Designing a minibinder for small ribosomal subunit protein uS8

The target was small ribosomal subunit protein uS8, with this sequence: MRHSLLADCLSTINNTEDVGKDECLVKASNLVLDVLKTIQREGYIGEFEEIKDGKGGKFKVKLLGKINKCKIIKPHFSVAKDEFEKWEKRYLPAKGLGVLIVSTSRGIMTHQQAKEEGVGGKLIAYIY

The starting binder was a 66-residue design with three helices: GEQERILPFLAGEFKKFYGSAYKLKKLVPLTEQMIELVESERFKEKLRKIIKIIEAQIAYLEYIAQ

The site centered on a target loop running from Leu92 to Leu97, along with helical Glu88 and Lys89 and the strand residue Tyr128. A more polar region comprised target residues Glu17 to Gly20, Gly65, Ile67 and Asn68.

From its first helix, the binder laid Arg5, Ile6 and Phe9 against the loop. Its second helix spanned both regions, with Tyr22, Lys23 and Lys26 facing the polar one and Leu30, Gln33, Met34 and Leu37 gathered around target Leu97. All structures and outcomes here were computed, not measured, with each change judged by how a model rated the predicted interface.

1. The first mutant, Pro8→Ala, was predicted to stabilize the complex greatly relative to the starting design. Neither residue made a lasting contact with the target, but binder Lys23 gained a hydrogen bond to the backbone of target Asn68, and binder Met34 settled against target Ala94. Proline lacks the amide hydrogen that helical bonding requires, so alanine probably let the first helix form more regularly. This mutant became the current lead.

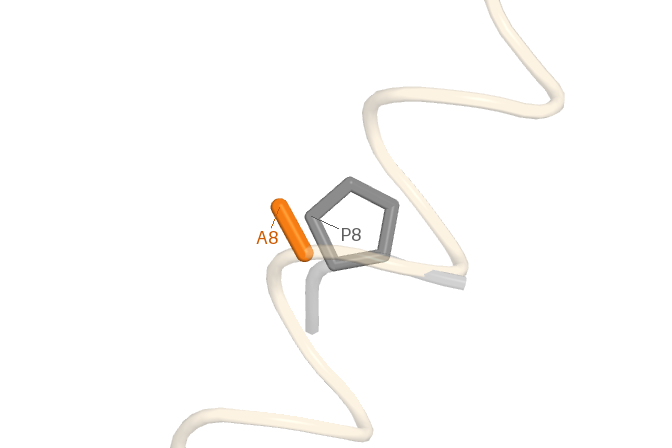
Pro8→Ala, with no target residue near enough to draw; close-ups show the old side chain in gray, the new in orange and any target residues in blue. Dashes in these pictures mark polar contacts in a single prediction; only those that persist from model to model count as bonds in the text.

2. Tyr63→Phe, in the third helix, came out about level with the current lead in the prediction. Neither ring engaged the target, so the lost hydroxyl apparently mattered little to the interface. Tyrosine stayed.

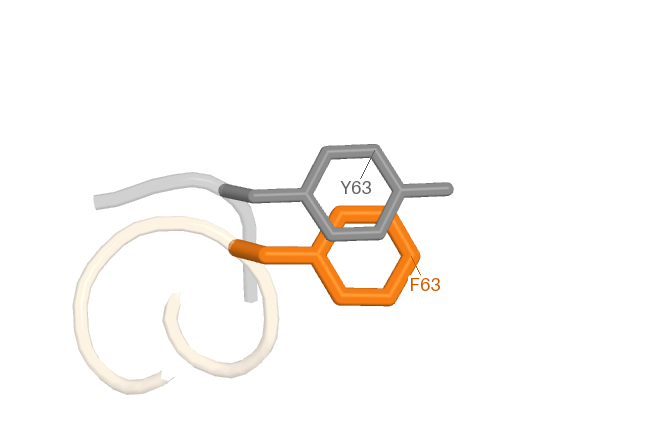
Tyr63→Phe, with no target residue close enough to be shown.

3. With Leu27→Arg, in the second helix, affinity was expected to fall sharply. Leucine had only grazed target Asn68, whereas arginine rested against it. However, binder Lys23 lost its salt bridge to target Asp18 and its bond to the Asn68 backbone, and binder Leu30 parted from target Tyr128. A long, positive side chain one turn from Lys23 may have displaced these neighbors. The change was dropped.

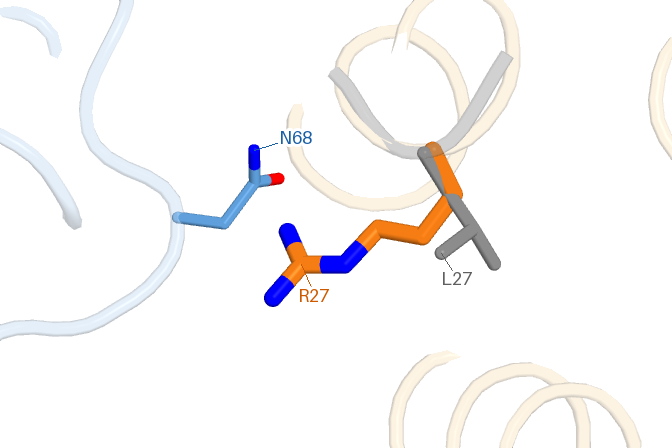
Leu27→Arg beside target Asn68.

4. Leu30→Ile, midway along the second helix, came out behind in the prediction and was set aside. Isoleucine still met target Leu97 and Tyr128 but no longer reached Asn68, whose backbone also lost its hydrogen bond from binder Lys23. The two side chains are equal in size, which suggests that shape mattered: isoleucine branches closer to the backbone.

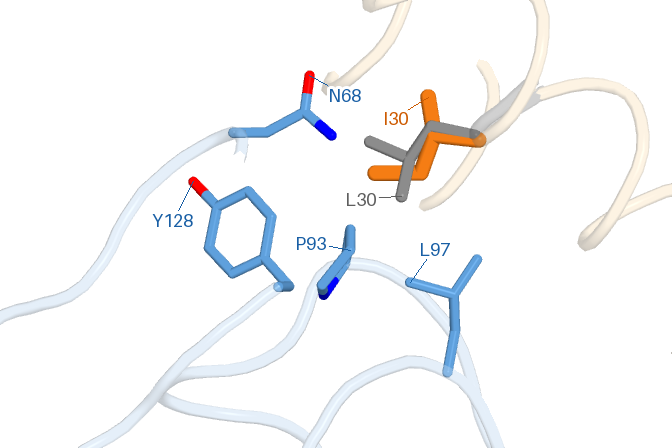
Leu30→Ile among target Asn68, Pro93, Leu97 and Tyr128.

5. Ile35→Val left predicted affinity essentially unchanged, and the current lead stood. Although this second-helix position adjoined binder Met34, neither residue there held a contact with the target, which may be why trimming a carbon was tolerated.

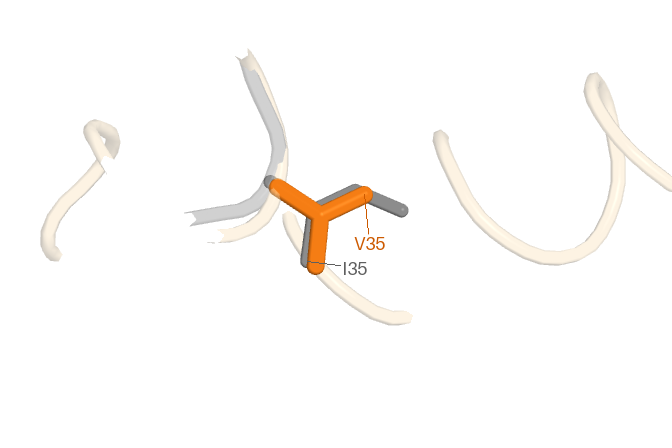
Ile35→Val, with no target residue within drawing distance.

6. Ser20→Asp, in the loop before the second helix, was expected to enhance affinity. Neither residue had a steady partner on the target, and binder Tyr22 actually lost its hydrogen bond to the backbone of target Glu17, so the contacts did not explain the gain. One possibility is that aspartate favored the start of the helix, as it often does. The change joined Ala8 in the current lead.

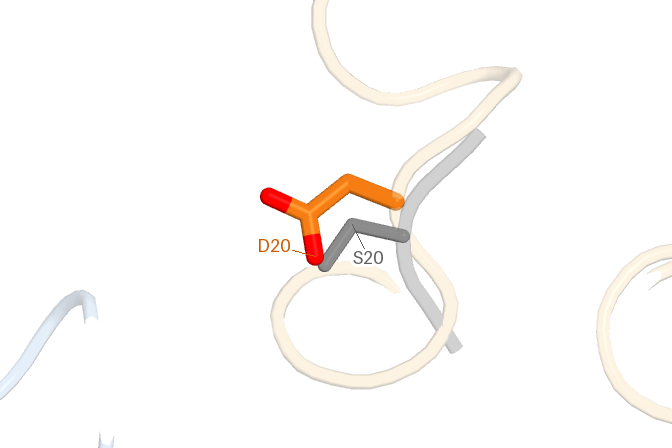
Ser20→Asp, with no target residue near enough to appear.

7. The next mutant paired Phe9→His with Glu36→Pro and was predicted to destabilize the complex. Histidine lay against target Pro93 and Tyr128, as phenylalanine had, while position 36 stayed clear of the target. A more polar ring may have suited that nonpolar patch less, or proline may have distorted the second helix. The two effects could not be separated, and neither change was kept.

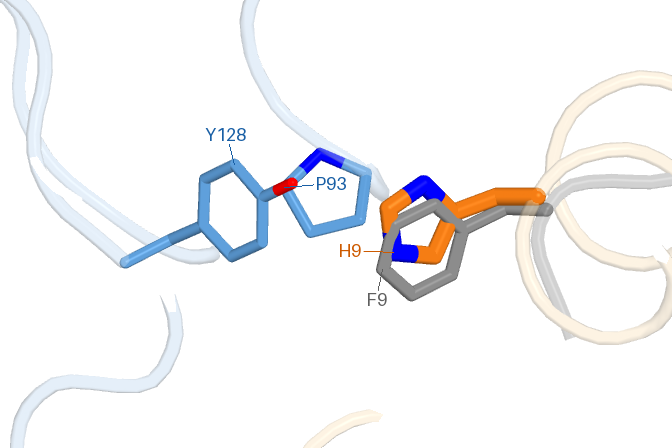
Phe9→His against target Pro93 and Tyr128.

8. Leu37→Tyr, further along the second helix, came out far behind in the prediction. Leucine had covered target Gly96 and Leu97. Tyrosine stayed on Gly96 and hydrogen-bonded to its backbone but gave up Leu97, while binder Arg5 gained a bond to the backbone of target Pro93. The new polar contacts apparently could not replace the hydrophobic fit between the leucines, and Leu37 remained.

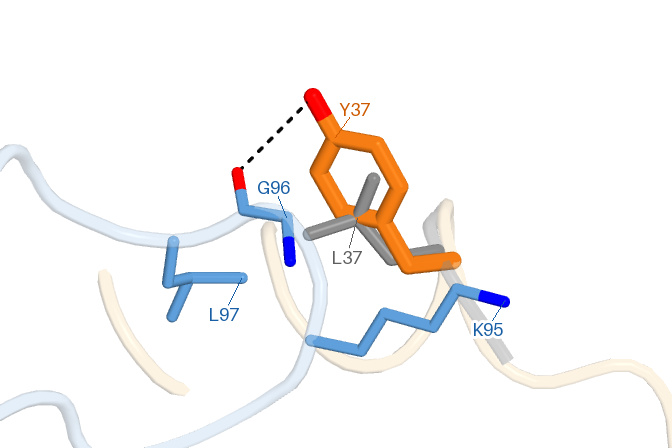
Leu37→Tyr next to target Lys95, Gly96 and Leu97.

9. Combining Leu30→Ile and Leu37→Tyr was expected to reduce affinity greatly. Position 30 again lost target Asn68, and the tyrosine lay on target Lys95 and Gly96, away from Leu97. Binder Tyr22 left target Asp18, and binder Lys23 lost its bond to the Asn68 backbone. Binder Lys16 no longer sat near the like charge of target Lys69, but any relief was evidently too small. Two individually unfavorable changes had not rescued each other, and both were discarded.

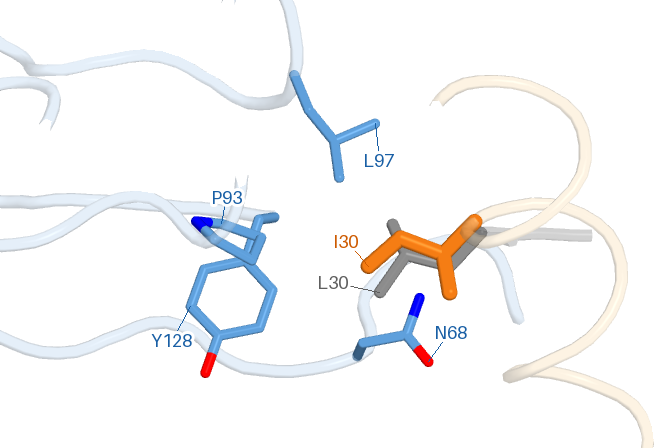
Leu30→Ile in the double mutant, with target Asn68, Pro93, Leu97 and Tyr128.

10. Phe9→Ile together with Met34→Ser was predicted to destabilize the complex severely. In the current lead, Phe9 had touched target Pro93 and Tyr128, and Met34 had touched target Pro93, Ala94 and Leu97. The mutant could not be placed reliably on the target, so its contacts were unknown. Shrinking both side chains plausibly hollowed out the hydrophobic center of the interface, though neither change could be blamed alone. The pair was rejected.

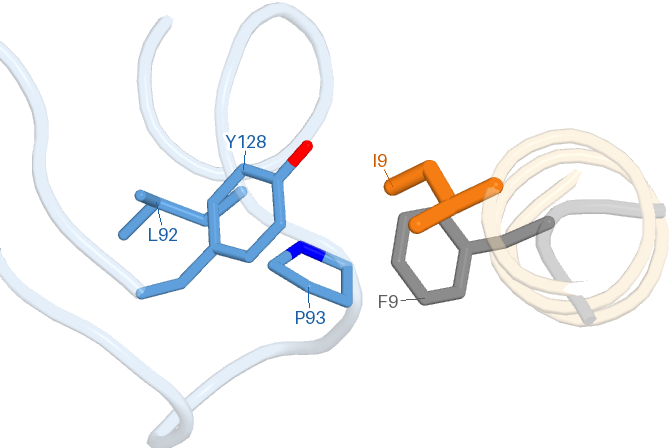
Phe9→Ile with target Leu92, Pro93 and Tyr128.

11. A mutant carrying Gly1→Ser and Lys46→Val came out ahead in the prediction. Position 1 lay at the binder's amino terminus and position 46 in the third helix, and neither had a persistent target contact before or after. The contacts therefore offered no explanation, and any indirect effect on the fold could have come from either change. Both entered the current lead.

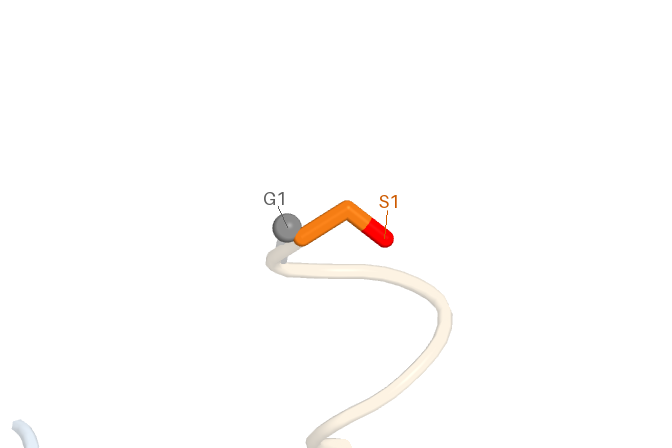
Gly1→Ser, with no target residue close enough to draw.

12. Tyr22→Thr, near the start of the second helix, was expected to reduce affinity. The tyrosine had spread across target Asp18, Val19 and Gly20, whereas threonine merely brushed those residues and Glu17. The short side chain seemed unable to cover the surface that the ring had reached, and tyrosine was retained.

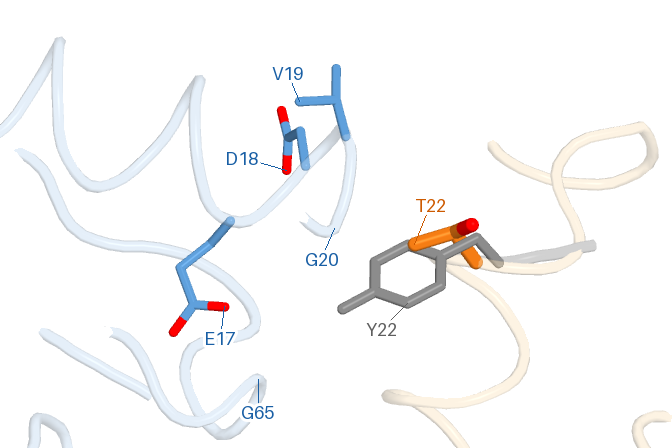
Tyr22→Thr facing target Glu17, Asp18, Val19, Gly20 and Gly65.

13. The prediction put Tyr22→Ala with Leu37→Phe far behind the current lead. Alanine kept none of the tyrosine's contacts, phenylalanine held target Gly96 but lost Leu97, and binder Met34 slipped off target Pro93. Each change's share was uncertain, but both aromatic replacements at position 37 had now forfeited Leu97, suggesting a poor fit for a ring with or without a hydroxyl. Neither change went forward.

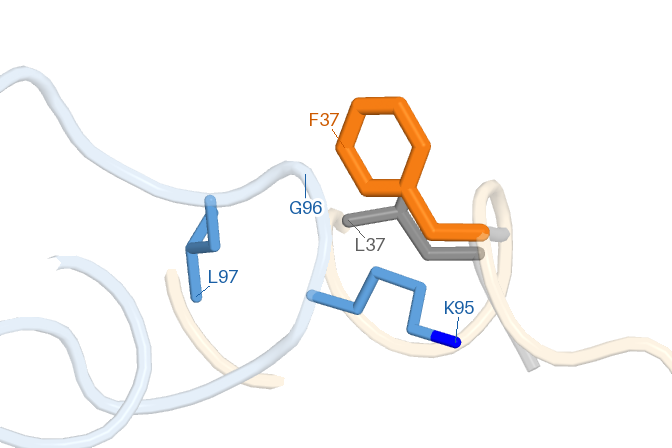
Leu37→Phe alongside target Lys95, Gly96 and Leu97.

14. Ala8→Pro and Ala11→Ser, both in the first helix, were together predicted to destabilize the complex. Neither position engaged the target directly, yet the interface shifted. Binder Glu2 lost its hydrogen bond to the backbone of target Lys95, and binder Met34 lost target Ala94. Binder Arg5 traded the backbone of target Lys89 for that of Glu88 and leaned on Pro93. The result agreed with the first mutant's preference for alanine over proline, although serine may have contributed. Both alanines stayed.

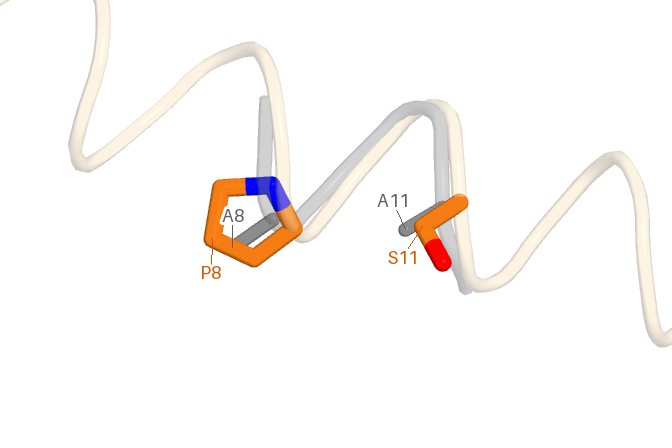
Ala8→Pro and Ala11→Ser, with no target residue near enough to show.

15. A large loss of affinity was predicted for Lys26→Tyr, in the second helix. Lysine had formed a salt bridge with target Glu17, bonded to the backbones of Glu17 and Ile67, and rested on Gly65. Tyrosine hydrogen-bonded to the side chain and backbone of Glu17 and touched Gly65, Ile67 and Asn68, but the salt bridge and the Ile67 bond were gone. This oxygen-rich spot likely favored a charged amine over a neutral ring, and lysine was kept.

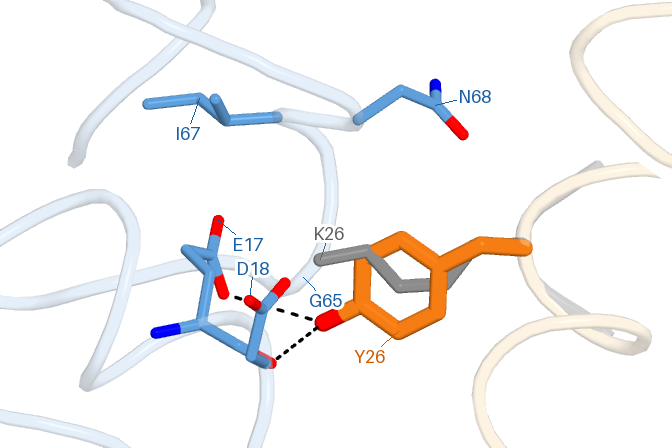
Lys26→Tyr amid target Glu17, Asp18, Gly65, Ile67 and Asn68.

16. Arg5→Ile, in the first helix, was predicted to destabilize the complex greatly and was not adopted. Arginine had bonded to the backbones of target Lys89 and Leu92 while lying against Lys89 and Ala94. Isoleucine only skimmed target Pro93. Binder Glu2 also lost its bond to the backbone of target Lys95, and binder Met34 left target Ala94. A shorter side chain with no hydrogen-bond donors presumably could not anchor this end of the helix.

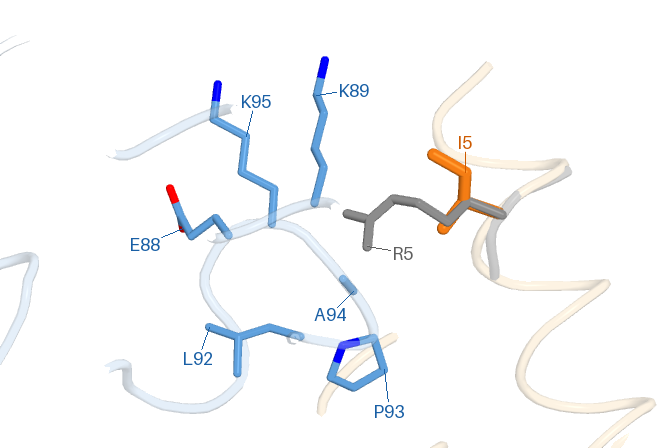
Arg5→Ile near target Glu88, Lys89 and Leu92 through Lys95.

The best design overall was mutant 11, which carried Gly1→Ser, Pro8→Ala, Ser20→Asp and Lys46→Val. It came out far ahead of the starting design in the prediction, and its interface was modelled with confidence.

Its sequence was: SEQERILAFLAGEFKKFYGDAYKLKKLVPLTEQMIELVESERFKEVLRKIIKIIEAQIAYLEYIAQ

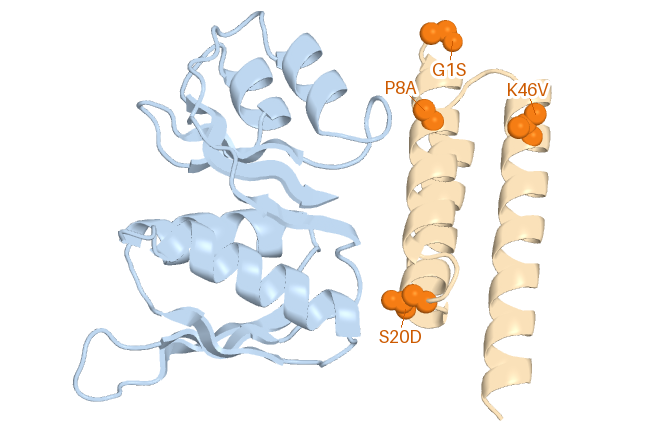
The final complex, with the target in pale blue, the binder in pale orange and the side chains that differ from the start as orange spheres.

Taken together, the predictions favored a binder with a closely fitted hydrophobic center. Leucine suited position 30, against target Asn68, Leu97 and Tyr128, and position 37, against target Gly96 and Leu97. Binder Phe9 and Met34 supplied large nonpolar side chains around target Pro93, although the evidence for them came only from paired changes.

Around that center, the predictions favored long, positive side chains: binder Arg5 for the backbone of target Lys89 and Leu92, and binder Lys26 for target Glu17 and the Ile67 backbone. Binder Lys23 paired with target Asp18 but was never itself varied. At position 22, a broad tyrosine ring over target Asp18 to Gly20 was preferred to a small side chain.

The choices to avoid, by these predictions, were an aromatic ring at 37, isoleucine at 30, arginine at 27, proline at 8, and loss of the charged anchors at 5 and 26. Every retained change lay at a position without steady target contact, so the favored approach was to preserve the contacting side chains and refine the helices and loops that supported them.